# Reading a nanobody interface with an Rrf2 family regulator

The starting design is a 118-residue nanobody, modelled against the helices and neighbouring loops of an Rrf2 family transcriptional regulator from Vibrio fluvialis.

Target sequence: MDKRLCLAISILLEIASRGPDGKPATTQELANDLGASKTVTENILILLSRNGFIRARRAIGYQMATSPELITVHQVNKTVSSSNKKPFKSNVWAERIRSEEMTTTLYDLLTEMKYEEIVQ

Starting binder: QVQLQESGGGLVQPGGSLRLSCAASGSLFDFLFVGWYRQVPGKERELVATISIDGDTFFADSARGRFTISRGNAKNTVYLQMNNLKPEDTAVYYCWSLDDDEDFEETWGQGTQVTVSS

Structure prediction before any mutation:
Amino acid sequence: MDKRLCLAISILLEIASRGPDGKPATTQELANDLGASKTVTENILILLSRNGFIRARRAIGYQMATSPELITVHQVNKTVSSSNKKPFKSNVWAERIRSEEMTTTLYDLLTEMKYEEIVQ
Amino acid sequence: QVQLQESGGGLVQPGGSLRLSCAASGSLFDFLFVGWYRQVPGKERELVATISIDGDTFFADSARGRFTISRGNAKNTVYLQMNNLKPEDTAVYYCWSLDDDEDFEETWGQGTQVTVSS
């Protein structure tokens, strides 16, 4: 998983983990929590907001705008990746991985995280 | 490594206009975002406007309606047209880019001063 998809998924997981009634997450909080540049984090948040995954609450922060069970890893990857990239290396492994990502949702990831915390 | 060079800054009266240019070198063809930040002394850099590789634009509230951002195809150049400038727009303006690569690295220009004063 490349750095930009990893960062985008981590941002969404952090926001979603606060629940539908949780406090909006600020850009600075997310950058700090994820160890990322504030400017990079800000632009990923804008991109995710423009694509309907999250919404900005002016002067407050970001909340989920789409239910986590409706967001797939594939959708997030398409959002943070150029559709007109240079010729990419395509092979059977890359195609198999992309196929598996079509169904994994943000909700699946949240559930997996919560289960791991309990079983410990 | 991509390098960014700003130009077009200067002194302008309130209500005036300036056009900033950012010329890219190196392997600029894969930017996810290119845009402009500004910084007033003693404050953090703040977003002004960005344009995505797909051509989508985003503007800070302070810039919306007064500024436009566009790409020049032939020279890997991004323009910021600033109209109806106000004293509050006085700052150092930085070109900024985020590559569309696995490295996911940001690059900053050196900055160009814009001063809006009577």

Numbering runs sequentially along each chain, without an antibody scheme. The binder's framework meets target residues Lys38, Thr39, Glu42 and Asn43, while CDR1 and CDR2 lie against target Asn43, Ile46, Leu47, Arg50 and Ser82. CDR3 stretches from around target Val40 to Lys3, Arg4 and Lys85.

Every structure and every effect on binding here is a computed prediction, not a measurement. Each mutant carries substitutions in the binder and is compared with the current lead, the best design so far.

## 1. Phe33Met and Asp100Lys

Problem: How would you describe the predicted impact of Phe33Met and Asp100Lys on binding?

Solution: Negative, most likely. In CDR1, Phe33 rests on target Asn43 and Leu47. In CDR3, Asp100 forms a salt bridge with target Arg4 and hydrogen bonds to Ser82 and Lys85. The mutant cannot be placed reliably. Lysine may be repelled by this basic patch, though losing the ring could also matter.

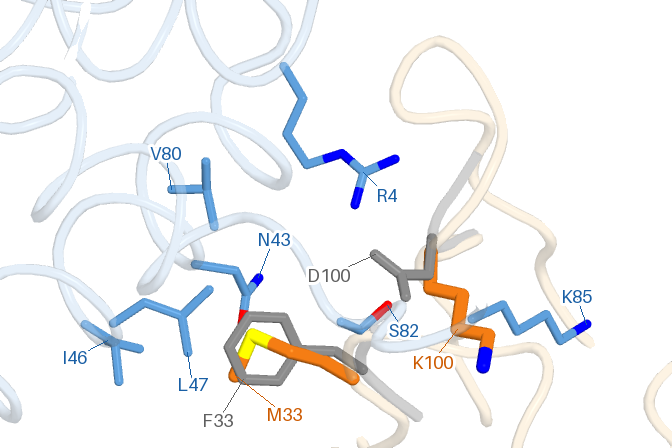
Asp100Lys and Phe33Met near target Arg4, Asn43, Leu47 and Lys85, with old side chains gray, new ones orange and target residues blue. The close-ups each come from a single predicted structure, whose polar contacts are dashed; the text follows the consensus of the predictions, so the two can differ.

## 2. Ser52Val

Problem: With Ser52Val, is the binder expected to hold the target more firmly?

Solution: Yes, more firmly, by prediction. Ser52 in CDR2 has no lasting contact, whereas valine meets target Leu47, plausibly a good hydrophobic match. Binder Phe33 also gains target Ile44, and binder Asp56 pairs with target Arg50. This mutant becomes the current lead.

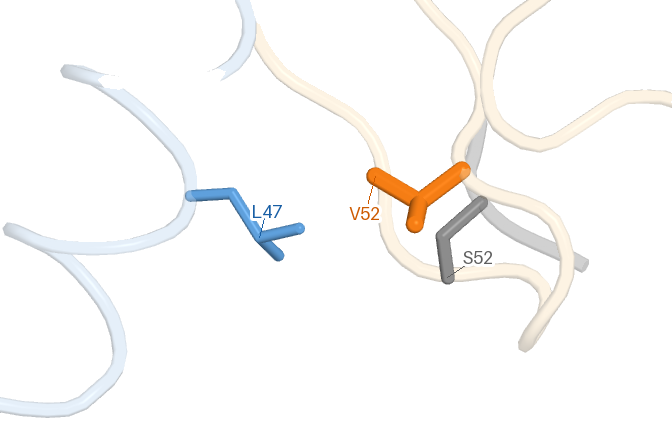
Ser52Val beside target Leu47.

## 3. Asp99Trp and Glu106Arg

Problem: Would Asp99Trp and Glu106Arg be a predicted step backward?

Solution: Yes, modelled binding worsens greatly. Within CDR3, Asp99 has no stable partner, but Glu106 hydrogen bonds to target Ser37 and Thr39 and leans on Val40. No dependable pose emerges. Arginine cannot accept hydrogen bonds as glutamate does, and bulky tryptophan might also disturb the loop.

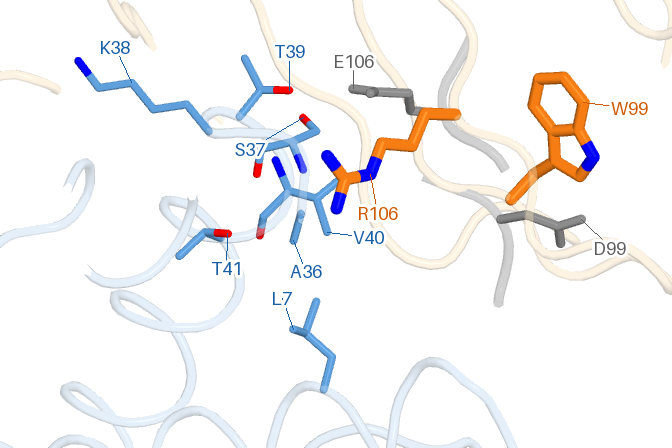
Glu106Arg and Asp99Trp laid onto the earlier design's pose, near target Ser37, Thr39 and Val40.

## 4. Thr50Leu and Asp56Ser

Problem: What impact would you expect Thr50Leu and Asp56Ser to have on modelled binding?

Solution: Strongly negative, most likely. Both sit in CDR2. Thr50's hydrogen bond to target Asn43 becomes mere packing, and Asp56's salt bridge with target Arg50 becomes a hydrogen bond. Binder Phe33, Trp96 and Asp100 also lose contacts. Depriving target Asn43 of a polar partner may be costly, but neither substitution is tested alone.

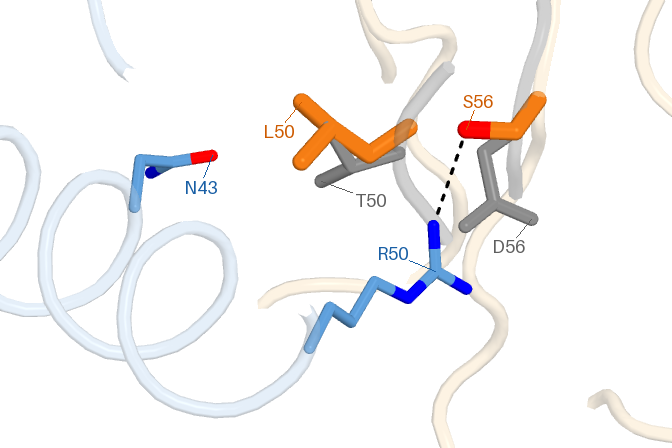
Thr50Leu and Asp56Ser with target Asn43 and Arg50.

## 5. Phe33Trp and Leu98Pro

Problem: Given Phe33Trp and Leu98Pro, would the modelled grip be firmer?

Solution: No, the predicted grip is far weaker. Phe33 lies against target Asn43, Ile44 and Leu47, and Leu98 in CDR3 covers target Val40. The mutant's placement is uncertain. A larger ring may not fit, and proline may bend the loop away.

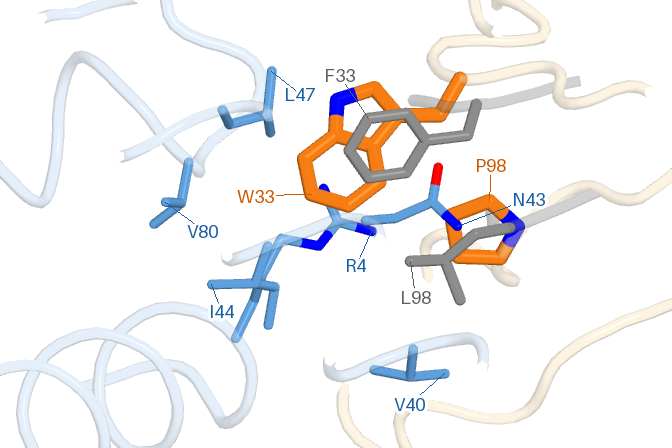
Phe33Trp and Leu98Pro near target Val40, Asn43, Ile44 and Leu47.

## 6. Asp101Glu and Asp103Glu

Problem: Do Asp101Glu and Asp103Glu set predicted binding back?

Solution: No, it is more like standing still. In CDR3, position 101 gives up faint contact with target Arg4 and Lys85, while 103 still grazes target Lys3. Both keep their charge and probably contribute little. The current lead stays.

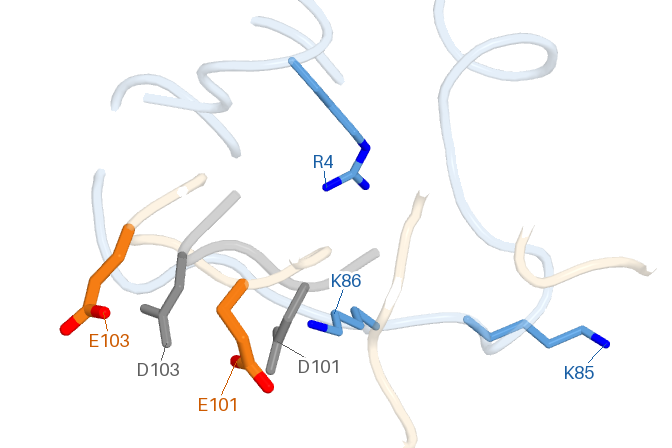
Asp101Glu and Asp103Glu near target Arg4, Lys85 and Lys86.

## 7. Glu102Asp

Problem: How would you describe the computed effect of Glu102Asp?

Solution: Negligible, most likely. Either acid at this CDR3 position only brushes target Lys3, so length seems unimportant. The substitution is not kept.

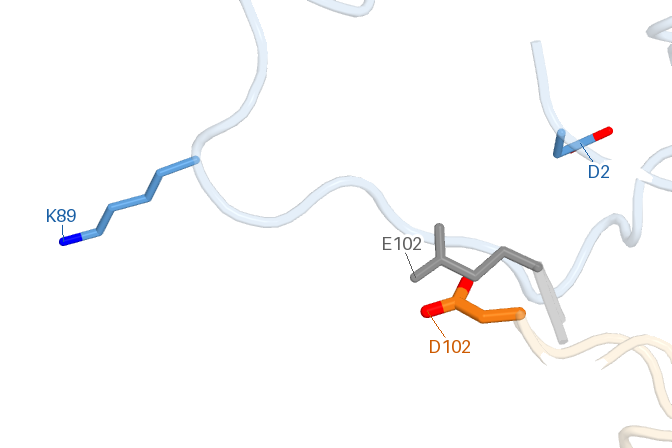
Glu102Asp near target Asp2 and Lys89.

## 8. Thr50Tyr and Leu98Trp

Problem: Would Thr50Tyr and Leu98Trp give a firmer predicted hold?

Solution: No, the modelled hold is much looser. Thr50 bonds to target Asn43 and Leu98 touches target Val40, but with large rings in their place no convincing pose appears. Crowding at either site could be responsible.

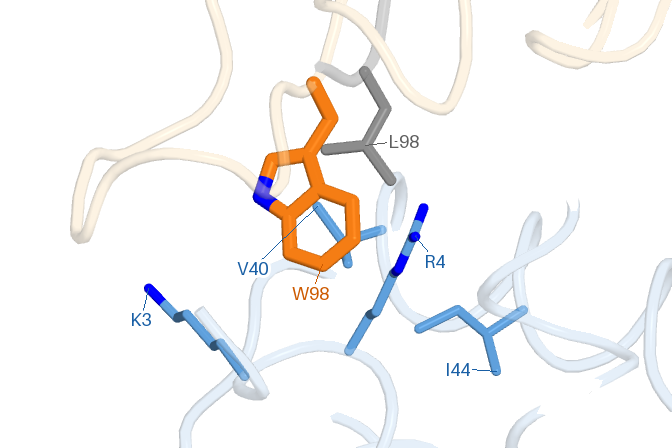
Leu98Trp near target Lys3, Arg4, Val40 and Ile44.

## 9. Leu32Asp and Phe33Val

Problem: Are Leu32Asp and Phe33Val expected to be a step backward?

Solution: Yes, predicted binding falls sharply. In CDR1, Leu32 touches target Arg4, and Phe33 spans target Asn43, Ile44 and Leu47. The mutant finds no trustworthy position. Aspartate might seem to suit arginine, but together these substitutions remove hydrophobic surface that the site probably needs.

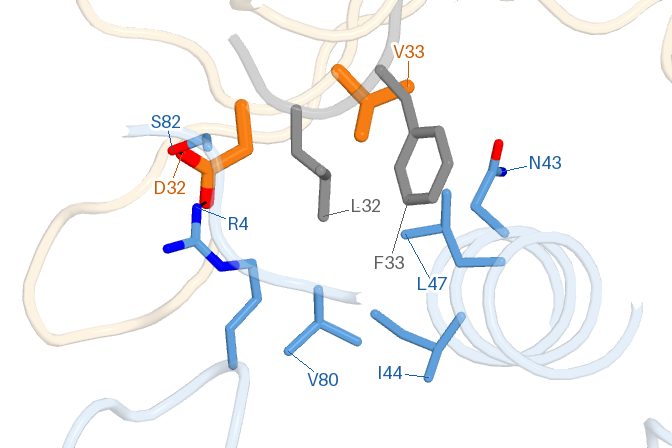
Leu32Asp and Phe33Val near target Arg4, Ile44, Leu47 and Val80.

## 10. Leu32Phe and Phe58Tyr

Problem: What is the predicted impact of Leu32Phe and Phe58Tyr?

Solution: Positive, most likely. Where leucine meets only target Arg4, Phe32 also reaches Leu47, Val80, Ser81 and Ser82, apparently filling spare room. In CDR2, Tyr58 keeps target Ile46 and Arg50, leaves Leu47, and adds hydrogen bonds to Asn43's side chain and backbone. Binder Asp100 and Glu106 each lose a hydrogen bond. Both substitutions enter the current lead.

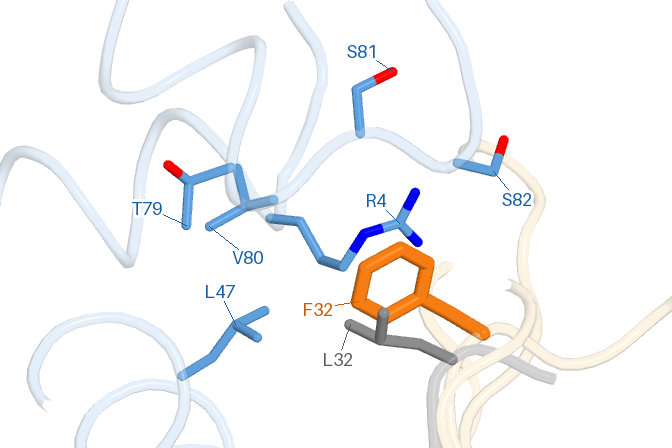
Leu32Phe among target Arg4, Leu47, Val80, Ser81 and Ser82.

## 11. Glu102Arg and Asp103Ser

Problem: With Glu102Arg and Asp103Ser, should the modelled binder hold more firmly?

Solution: No, about as firmly as before, by prediction. Both positions skim target Lys3 before and after, and binder Asp30 gains a salt bridge with target Lys85. Even charge reversal seems tolerable at this fringe. The current lead stands.

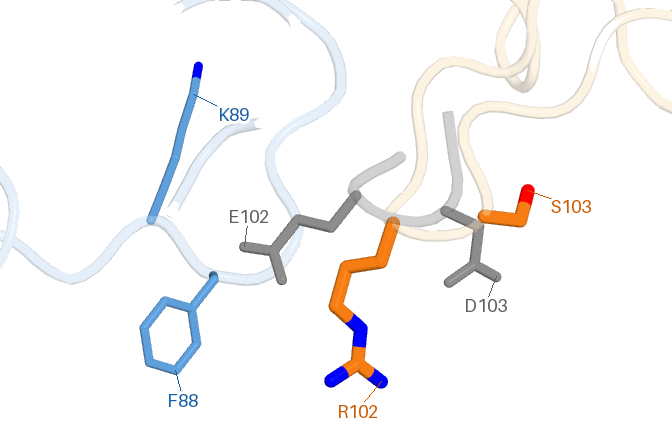
Glu102Arg and Asp103Ser near target Phe88 and Lys89.

## 12. Asp56Trp and Asp100Glu

Problem: Would Asp56Trp and Asp100Glu move predicted binding backward?

Solution: No, it holds roughly level. Trp56 trades the salt bridge with target Arg50 for packing on Ile46 and Arg50, while binder Asp54 takes over the bridge. Glu100 pairs with target Lys85 instead of Arg4 and Lys86, still bonding to Ser82. Binder Thr57 and Tyr58 lose their hydrogen bonds. Gains and losses may cancel, and neither substitution is kept.

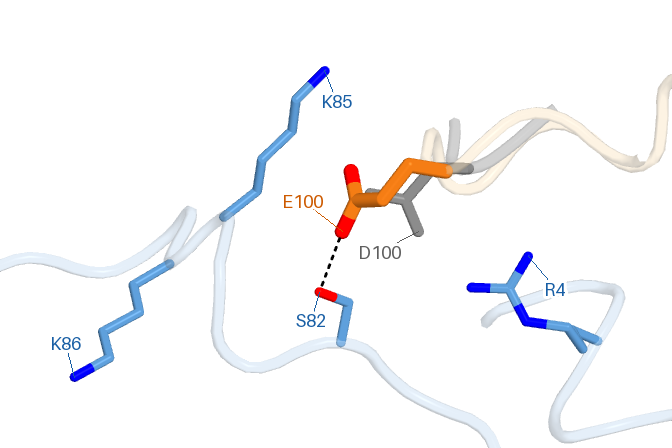
Asp100Glu with target Arg4, Ser82, Lys85 and Lys86.

## 13. Phe32Thr

Problem: How would you expect Phe32Thr to affect modelled binding?

Solution: Negatively, most likely. Threonine keeps none of the ring's contacts with target Arg4, Leu47 and Val80 through Ser82. Binder Thr57 and Tyr58 lose hydrogen bonds, and new packing elsewhere does not compensate. This lone substitution shows that Phe32 matters to the prediction, probably by filling space.

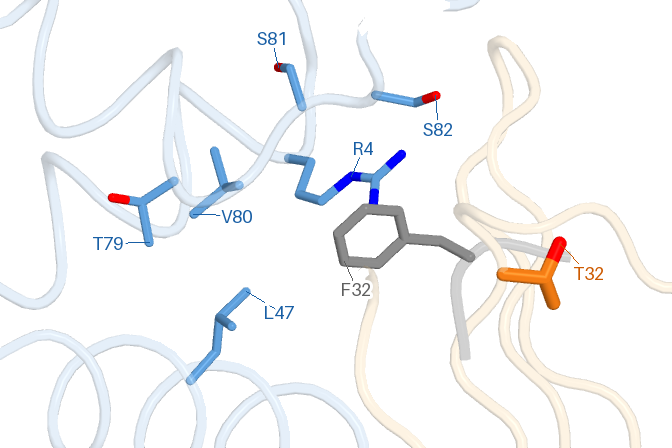
Phe32Thr among target Arg4, Leu47, Val80, Ser81 and Ser82.

## 14. Asp56Asn and Asp99Glu

Problem: Do Asp56Asn and Asp99Glu tighten the predicted hold?

Solution: No, the modelled hold is much the same. Asn56 lets go of target Arg50, and position 99 remains in marginal contact with target Arg4. That salt bridge looks dispensable, which casts suspicion on Thr50Leu in mutant 4. The current lead is unchanged.

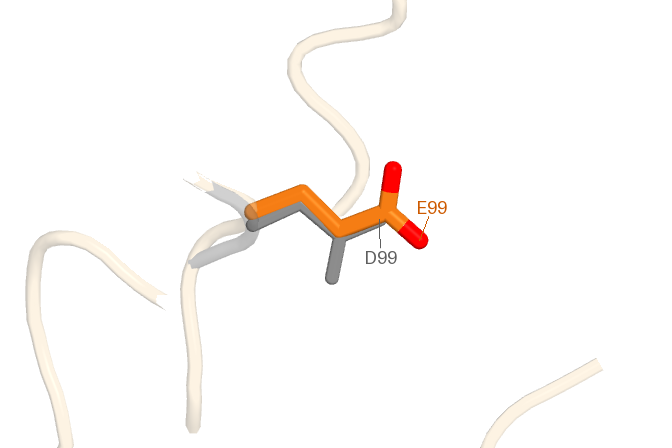
Asp99Glu, with no target residue close enough to draw.

## 15. Glu102Asp and Phe104Leu

Problem: Would Glu102Asp and Phe104Leu be a step backward in the prediction?

Solution: No, a predicted step forward. Asp102 brushes target Asp2 as well as Lys3. In CDR3, Leu104 retains target Lys3, Arg4 and Leu7 but releases Val40. Glu102Asp alone was neutral in an earlier lead, hinting that leucine is responsible, though the contacts do not explain the gain. Both substitutions join the current lead.

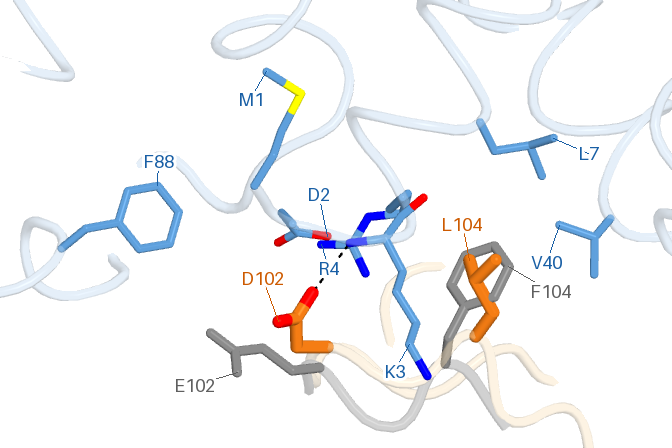
Phe104Leu and Glu102Asp near target Asp2, Lys3, Arg4, Leu7 and Val40.

## 16. Phe32Leu and Asp102Glu

Problem: What impact would you predict for Phe32Leu and Asp102Glu?

Solution: Negative, most likely. Leu32 keeps target Arg4 but loses Leu47, Val80 and Ser81, while Glu102 drifts from target Asp2 and Lys3. Binder Thr57 and Tyr58 again lose hydrogen bonds. Since position 102 has been tolerant, the missing ring is the likelier cause.

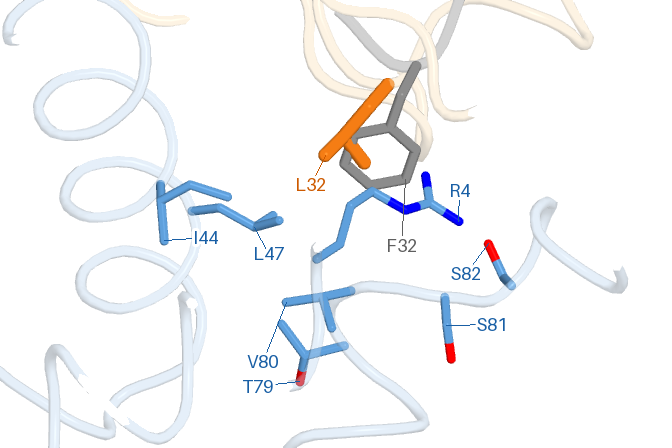
Phe32Leu among target Arg4, Leu47, Val80 and Ser81.

## What the predictions favor

The best design is mutant 15, carrying Leu32Phe, Ser52Val, Phe58Tyr, Glu102Asp and Phe104Leu. Its interface is confidently modelled, and its predicted binding is far better than the start's.

Final binder: QVQLQESGGGLVQPGGSLRLSCAASGSLFDFFFVGWYRQVPGKERELVATIVIDGDTYFADSARGRFTISRGNAKNTVYLQMNNLKPEDTAVYYCWSLDDDDDLEETWGQGTQVTVSS

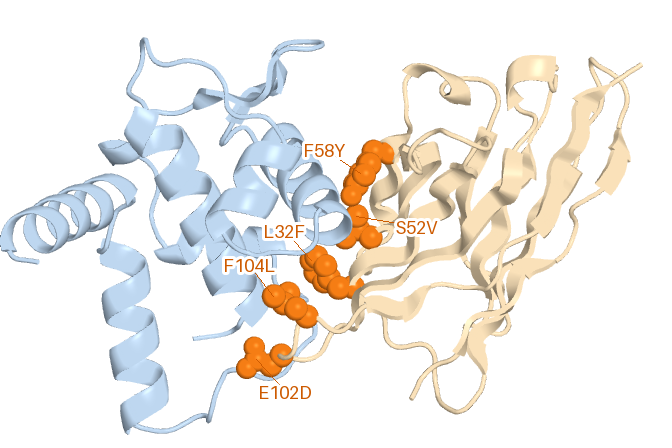
The final complex, with the target pale blue, the binder pale orange and side chains that differ from the start as orange spheres.

The predictions favor phenylalanines at binder positions 32 and 33, covering the target's hydrophobic Ile44, Leu47 and Val80. Valine at 52 helps, although its contact with target Leu47 does not persist in the final model. Target Asn43 is surrounded by polar partners from binder Tyr37, Thr50 and Tyr58. Binder Trp96, Leu98 and Glu106 cover target Val40, and Leu104 suits target Lys3, Arg4 and Leu7. An acid at binder position 100 complements target Arg4 and Lys85, whereas binder positions 56 and 101 through 103 appear forgiving.

Avoid shrinking binder Phe32. Be wary too of replacing binder Phe33, Thr50 or Leu98, or putting positive charge at 100 or 106, although those warnings all come from paired substitutions.